The surface that the binder covers on Complexin-2 from Selenomonas is mostly helical, with greasy methionine and tryptophan side chains set among lysines and glutamates, and it ends in a short loop at the tail of the chain. The binder is a nanobody, a single antibody domain that reaches its target mainly through three loops, CDR1, CDR2 and CDR3. Residues in both chains are numbered sequentially along the sequences shown.

Target, Complexin-2: MALCYQPDQYPELLKSYMQEAYAALEHEDQHHYEMAVSKITMELKYLVKSHFLTDGEAEEMKSYFWGQVV
Starting nanobody: QVKLQESGGGLVQPGGSLRLSCASSVPISSFNLLGWYRQAPGKQRELVAGIDSDDDTFYADSVKGRFTISRDDAKNTVFLQMNSLTTEDTAVYYCNAIKLSATHSSAYWGQGTQVTVSS

Folding the sequences together gives this model.
Amino acid sequence: MALCYQPDQYPELLKSYMQEAYAALEHEDQHHYEMAVSKITMELKYLVKSHFLTDGEAEEMKSYFWGQVV
Amino acid sequence: QVKLQESGGGLVQPGGSLRLSCASSVPISSFNLLGWYRQAPGKQRELVAGIDSDDDTFYADSVKGRFTISRDDAKNTVFLQMNSLTTEDTAVYYCNAIKLSATHSSAYWGQGTQVTVSS
């Protein structure tokens, strides 16, 4: 299946957290999903500060992950 | 023991406003993320708004421009200002706090406060 965000396109830590989020969605595990998305949220702050992502790219990704219904 | 307590819910007419508060028994600066979720009867719990330790905020698309999350660390309180309310906003609203660490991550939930938007 095509994913909206492909984990392999991102640095290792964000990749890992995205994989956790996608696995939690697949297993309908709301608790682990919320925890994974929380980790994504915090890692995105670092990636914006290091200029890997723009603020806009991070906001779009946060909106996507927080908007998924588990 | 972390305790979160919501207040400020109630009955309001469409177009009205409410302000929810969530009081924490521990400093809210100790959490990585704070947020509000809501659940209407028979529906899944959904994110409404979140705020991190740097005051960066994020919102569900359905509430953007109408709701504002904020925090007051001195009062150990998180707020949700809800404007332009519609019947679609009727739900139990829950405060949530997330603590992240390398070895353990924890989520804490309040008991919820009812918001009812009705003519």
């Amino acid at each position: 299946m095509a994913l909206c965000y492909q984990p392999d396109q991102y640095p290792e830590l964000l990749k890992s957290y995205m994989q956790e989020a996608y696995a939690a969605l697949e297993h309908e595990d709301q608790h682990h999903y919320e925890m994974a998305v929380s980790k994504i949220t915090m890692e995105l702050k670092y990636l914006v500060k290091s200029h890997f992502l723009t603020d806009g790219e991070a906001e779009e990704m946060k909106s996507y992950f927080w908007g998924q219904v588990v | 023991q972390v305790k979160l307590q919501e207040s400020g819910g109630g009955l309001v007419q469409p177009g009205g406003s409410l302000r929810l508060s969530c009081a924490s028994s521990v400093p809210i600066s100790s959490f990585n993320l704070l947020g509000w979720y809501r659940q209407a009867p028979g529906k899944q719990r959904e994110l409404v708004a979140g705020i991190d330790s740097d005051d960066d905020t994020f919102y569900a698309d359905s509430v953007k421009g109408r709701f504002t999350i904020s925090r007051d660390d001195a009062k150990n309180t998180v707020f949700l200002q809800m404007n332009s309310l519609t019947t679609e906003d009727t739900a139990v609203y829950y405060c949530n706090a997330i603590k992240l660490s390398a070895t353990h991550s924890s989520a804490y939930w309040g008991q919820g406060t009812q918001v009812t938007v009705s003519s």

All structures and outcomes here are computed, not measured: the effect of each mutation is inferred from how well a structure prediction model rates the resulting interface.

In the starting model, CDR2 supplies charge and one aromatic ring. Binder D52, D54 and D56 form salt bridges with target K45, and D54 also reaches K49, while F58 lies against target T41 and W66. From CDR3, I98 covers target M35 and L100 sits on K39 and M42; L33 in CDR1 touches S38 and M42. The framework helps too: R45 pairs with target E34, L47 rests on W66, and the Q44 side chain hydrogen-bonds to the backbone of V70.

The first trial is L100F, in CDR3. The mutant is much less likely to bind, by the model. L100 rests on target K39 and M42, and with phenylalanine the model finds no placement it trusts. Both side chains are hydrophobic, so lost greasiness is not the reason; the larger ring may simply not suit the loop as it stands. L100 stays.

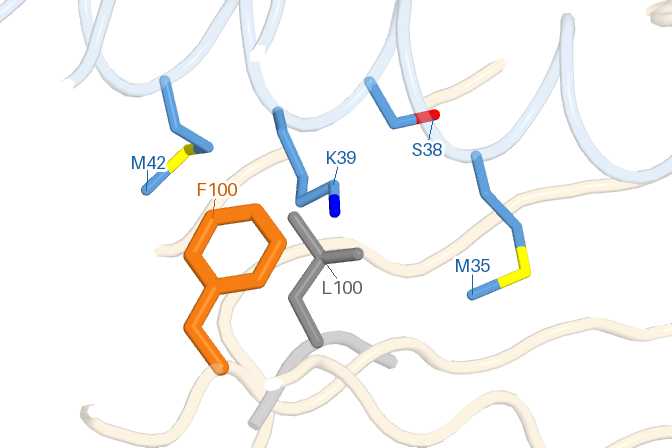
L100F, with the old side chain in gray, the new one in orange and target residues M35, S38, K39 and M42 in blue. These views use one predicted model apiece and draw its polar contacts as dashes; the discussion ignores those that don't recur across predictions.

Next comes K99Y, one position earlier in the same loop. The model calls it about as likely to bind as the parent sequence. Neither the lysine nor the tyrosine keeps a steady contact with the target, which fits the small effect. The parent sequence is unchanged.

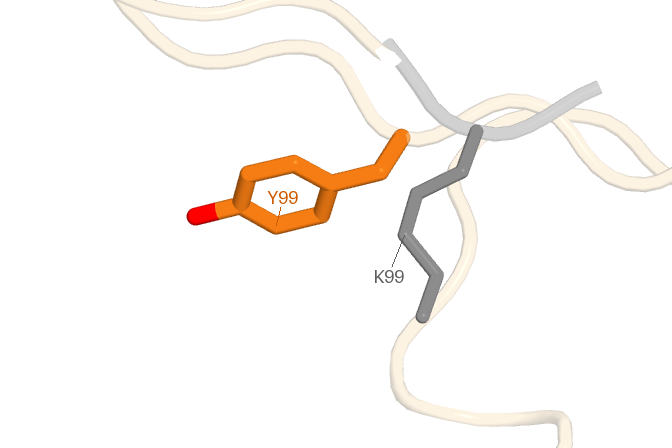
K99Y, with no target residue close enough to be drawn.

The third trial combines D52Q, D56Y and T57E in CDR2 with S106Y in CDR3. Together they make binding much less likely, by the model. D52 and D56 both pair with target K45, and neither glutamine nor tyrosine carries the negative charge to do so, a plausible part of the loss. T57 has no steady contact and S106 only grazes M35, but the four mutations cannot be separated. None is kept.

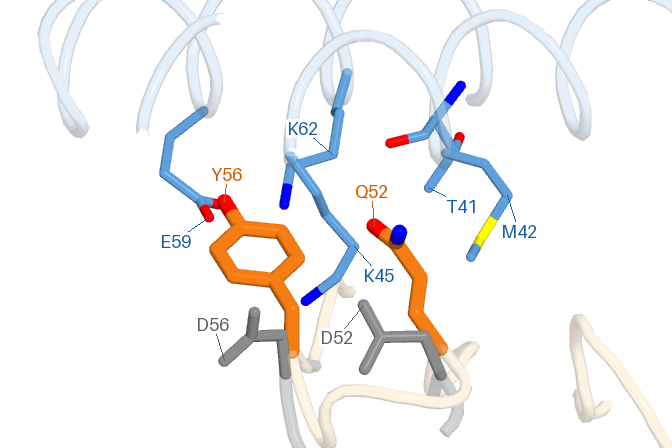
D52Q and D56Y laid onto the earlier design's pose, near target T41, M42, K45, E59 and K62.

F58L tests the aromatic residue of CDR2 by itself. It is much less likely to bind, by the model. F58 lies against target T41 and W66; leucine is also hydrophobic but has no ring, and the predicted placement is lost. Greasiness alone therefore seems insufficient here. F58 remains.

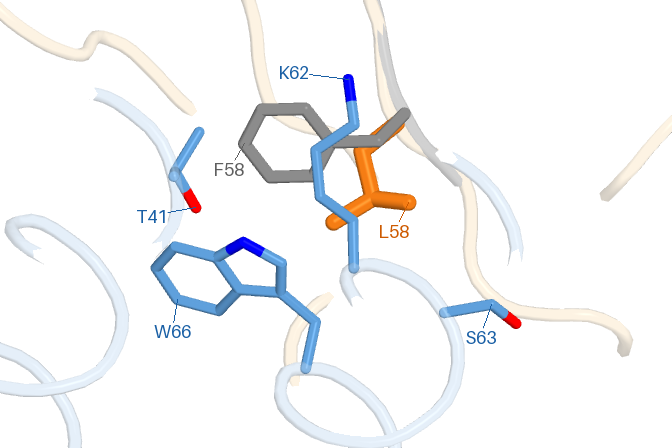
F58L laid onto the earlier design's pose, near target T41, K62, S63 and W66.

With F58D the same position receives a small, charged side chain. Again the model predicts a mutant much less likely to bind. Aspartate cannot offer W66 the hydrophobic face that phenylalanine does, which probably accounts for the failure. The parent sequence keeps its ring.

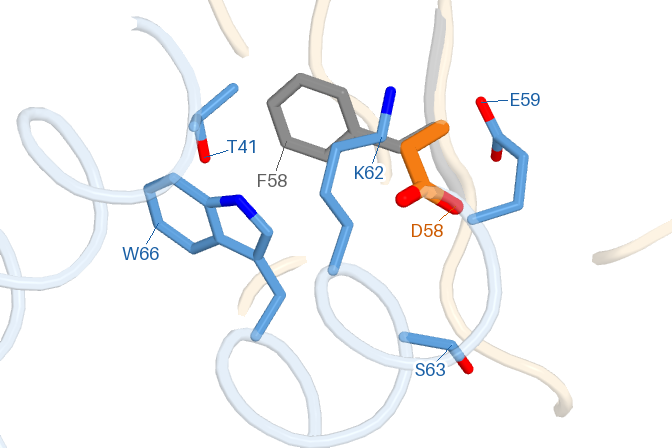
F58D laid onto the earlier design's pose, near target T41, E59, K62, S63 and W66.

F58M tries a long, flexible, hydrophobic side chain instead. This too is much less likely to bind, by the model. Methionine has length and greasiness but no aromatic ring, so the likeliest reading is that the ring itself matters beside T41 and W66. F58 is retained.

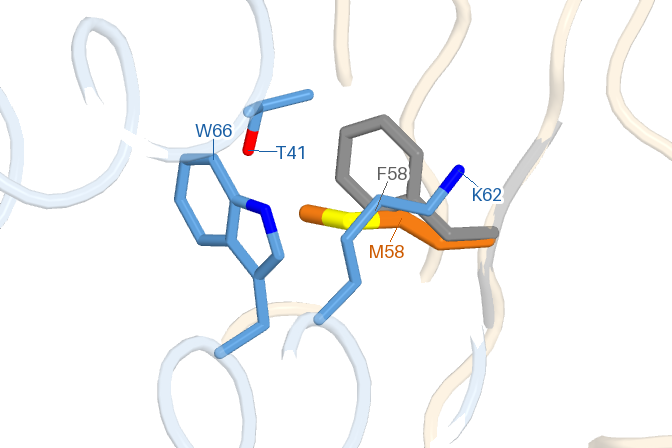
F58M laid onto the earlier design's pose, near target T41, K62 and W66.

Trial seven pairs S105E with S106A in CDR3. The double mutant is more likely to bind, by the model, and becomes the parent sequence. S105 only brushes target M35 and K39, whereas E105 lies against both and forms a salt bridge with K39. A106 grazes M35 much as the serine did. The new charge pair is the likelier source of the gain, though the two mutations are not tested apart.

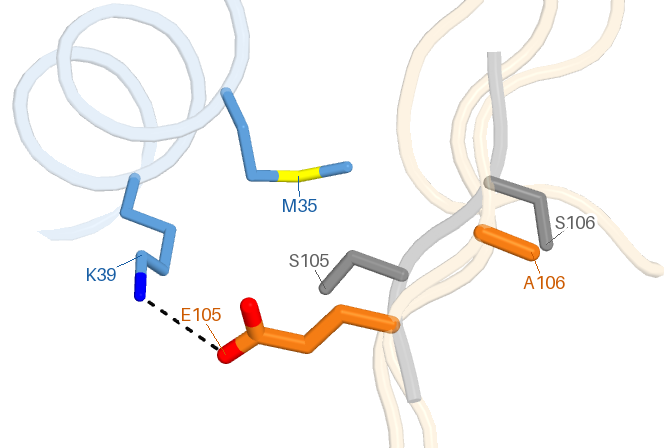
S105E and S106A, near target M35 and K39.

On that background, D52Y, D54V, F58G and E105Y are made together. The result is much less likely to bind, by the model. The set removes three acids that pair with target lysines, D52 and D54 with K45 and E105 with K39, along with the ring against T41 and W66. Losing so much charge and hydrophobic contact at once is reason enough for the collapse, but no single mutation can be blamed. The parent sequence stands.

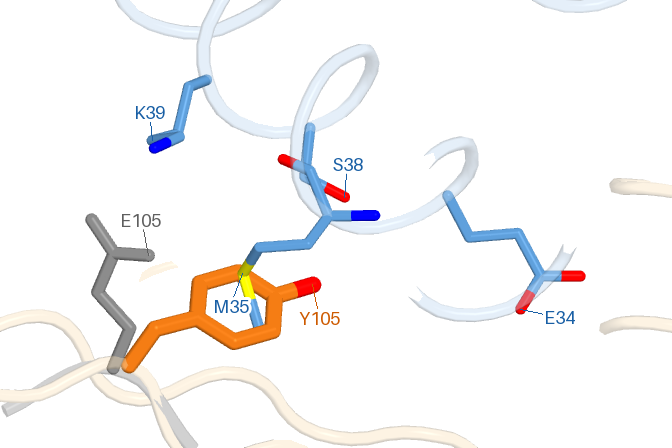
E105Y laid onto the earlier design's pose, near target E34, M35, S38 and K39.

Trial nine joins N32G in CDR1 to I98R in CDR3. By the model, this pair is much less likely to bind. I98 covers target M35, and a charged arginine is a poor substitute for a greasy side chain there; N32 has only a light touch on M42. Suspicion falls on I98R, without proof, and both mutations are dropped.

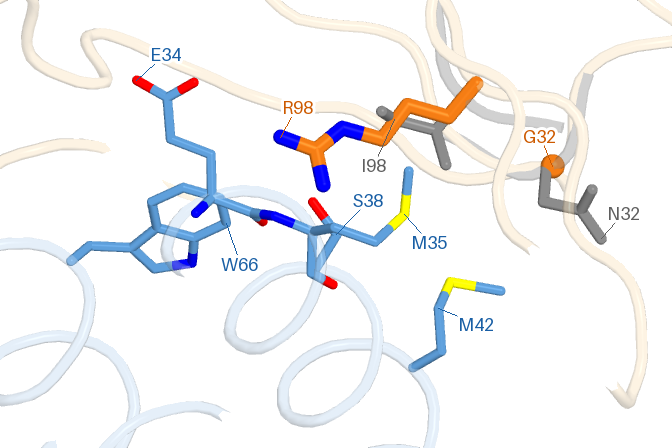
I98R and N32G laid onto the earlier design's pose, near target E34, M35, S38, M42 and W66.

I98R returns in trial ten, now with L33F, D56Y and A107G. Once more the model makes the mutant much less likely to bind. Besides the contact with M35, this set disturbs L33, which rests on target S38, and removes the D56 salt bridge with K45. A107 merely grazes H31 and M35. Loss of hydrophobic and charged contacts may both contribute, in shares that cannot be told. The parent sequence does not change.

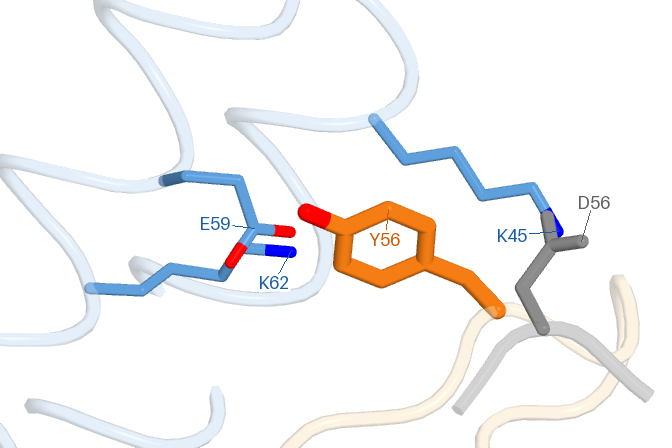
D56Y laid onto the earlier design's pose, near target K45, E59 and K62.

D54E, D55S, L100F and H104Y come next, as a group. They are more likely to bind, by the model, and all four enter the parent sequence. E54 forms salt bridges with both K45 and K49, where D54 was reaching only K45, and F100 now covers M42 as well as K39. Positions 55 and 104 have no steady contact before or after. The longer acid and larger ring plausibly help, but L100F failed alone on the starting sequence, so its value appears to depend on its surroundings.

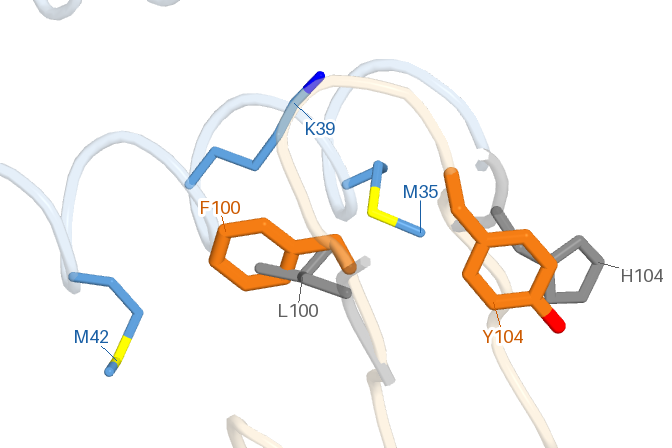
L100F and H104Y, near target M35, K39 and M42.

Trial twelve makes L33F, F58H, I98D and F100L. The combination is much less likely to bind, by the model. Histidine keeps a ring at position 58 but is more polar than phenylalanine, and aspartate puts charge where I98 met M35. Either could weaken hydrophobic contact, and the bundle does not say which matters most. All four are discarded.

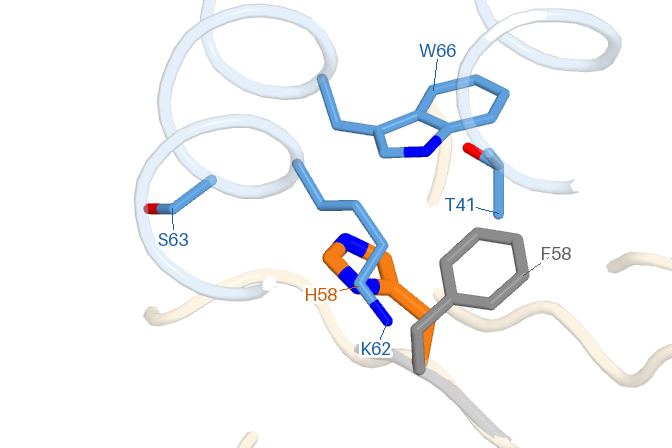
F58H laid onto the earlier design's pose, near target T41, K62, S63 and W66.

T103D, a single mutation in CDR3, leaves the nanobody about as likely to bind, by the model. Threonine has no steady contact with the target and neither does aspartate, so the added charge seems to have no close partner. T103 stays.

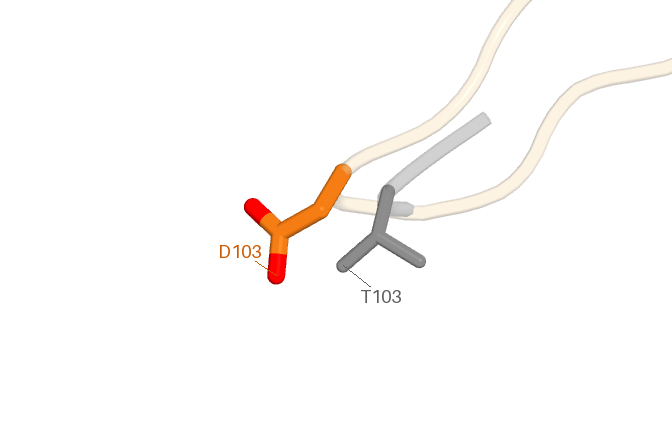
T103D, with no target residue close enough to be drawn.

Trial fourteen makes E54D, F100L, Y104H and E105S. The mutant is less likely to bind, by the model. D54 keeps K45 but loses K49, and S105 cannot form the salt bridge that E105 makes with K39. L100 still covers K39 and M42, so its contacts offer no explanation. The lost charge pairing is a reasonable suspect, and the parent sequence is kept.

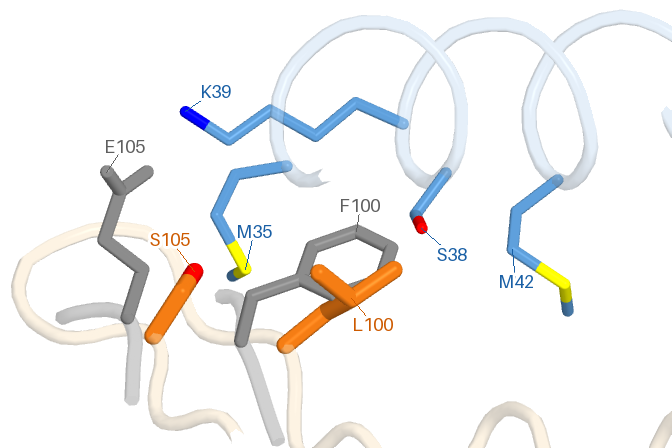
F100L and E105S, near target M35, S38, K39 and M42.

A smaller set follows, F100L with E105S. It also is less likely to bind, by the model. Here L100 touches K39 but no longer M42, while S105 still meets M35 without the salt bridge to K39. The smaller side chain and the missing charge may each cost something; the pair does not separate them. F100 and E105 remain.

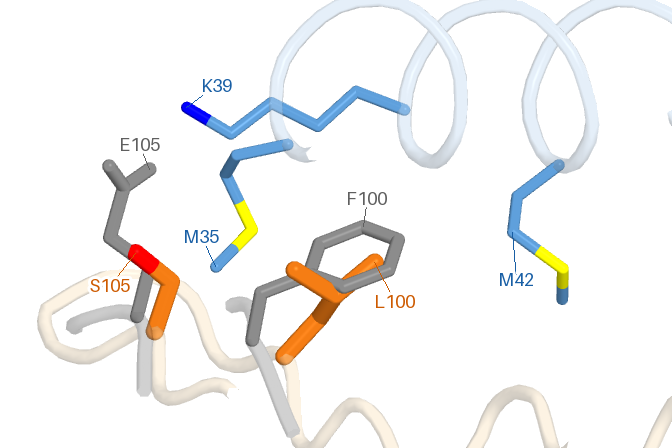
F100L and E105S, near target M35, K39 and M42.

N32I and F58V are then tried together. The model rates this nanobody much less likely to bind. Valine is hydrophobic but small and has no ring to set against T41 and W66, in keeping with the single mutations at position 58. N32 only grazes M42, so F58V is the stronger suspect, though not an isolated one. Neither is carried forward.

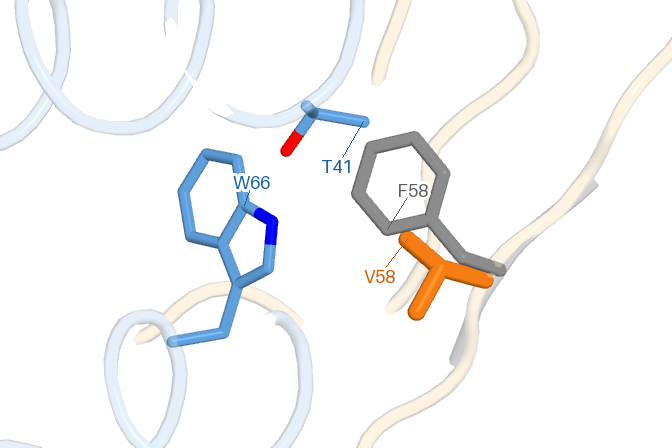
F58V laid onto the earlier design's pose, near target T41 and W66.

K99Y is now repeated on the changed background. This time it is much more likely to bind, by the model, and Y99 joins the parent sequence. Tyrosine still has no steady contact of its own. Elsewhere, N32 and L33 gain contact with M42 and the Y59 backbone hydrogen-bonds to K62, while Y37 loses W66 and D52 loses M42. An indirect effect on the binder's shape is possible, but the contacts do not establish the cause.

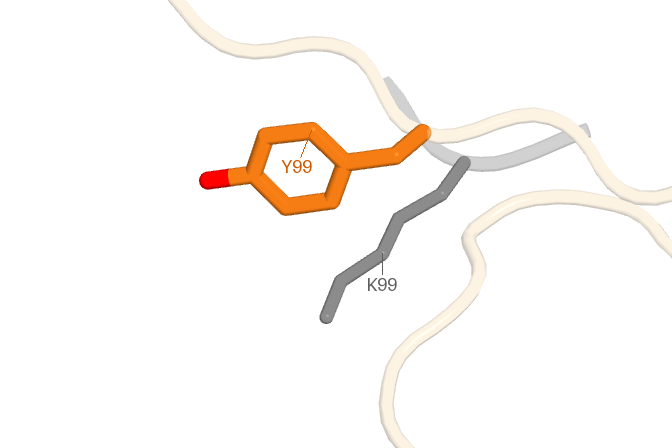
K99Y on the later background, with no target residue close enough to be drawn.

E105D shortens the acid that faces K39. The mutant is about as likely to bind, by the model. Aspartate keeps the salt bridge with K39 and the contact with M35, and like glutamate it sits near the like-charged E20. Retaining the negative charge probably explains the small effect. E105 stays.

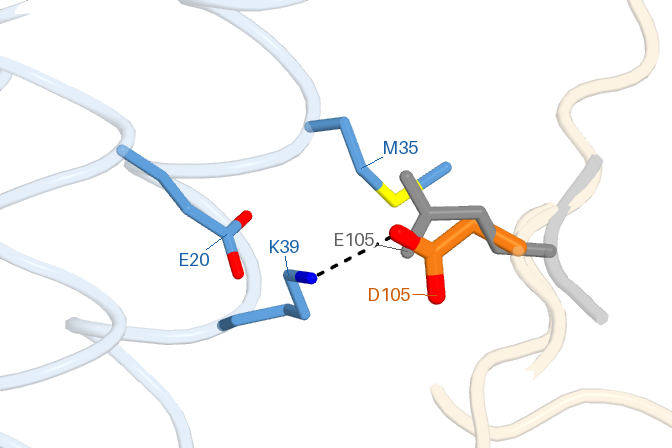
E105D, near target E20, M35 and K39.

The overall best is therefore the sequence reached with the second K99Y, which the model considers much more likely to bind than the starting nanobody. It carries D54E, D55S, K99Y, L100F, H104Y, S105E and S106A.

Final nanobody: QVKLQESGGGLVQPGGSLRLSCASSVPISSFNLLGWYRQAPGKQRELVAGIDSESDTFYADSVKGRFTISRDDAKNTVFLQMNSLTTEDTAVYYCNAIYFSATYEAAYWGQGTQVTVSS

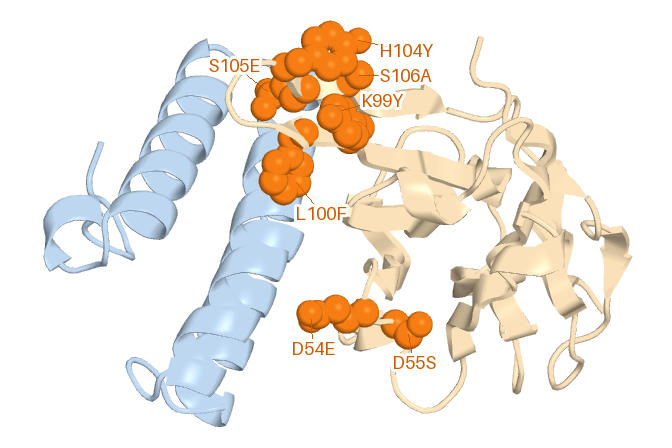
The whole final complex, with the target in pale blue, the binder in pale orange and the side chains that differ from the start as orange spheres.

What this target wants, as far as the predictions favor anything, is an aromatic, hydrophobic side chain at binder position 58, against T41 and W66. Leucine, methionine and aspartate each fail there alone; glycine, histidine and valine fail only in company. Near K45 and K49, the predictions favor acids at 52, 54 and 56, and every set that removes the charge from one of them does much worse, although always alongside other mutations. At 105 an acid suits K39, and glutamate and aspartate serve about equally well.

Position 98 looks best kept hydrophobic against M35, since sets with arginine or aspartate there fail, again never in isolation. L33, against S38 and M42, is safest left alone for the same reason. Phenylalanine at 100 and tyrosine at 99 are favored only in the later background, so a mutation that fails or does nothing early can merit a second try. The framework contacts, such as R45 with E34 and L47 with W66, persist in the final model but are never tested by mutation. What to avoid is trading the ring at 58 for a merely greasy side chain, stripping acids from the lysine-facing loops, or placing charge over M35.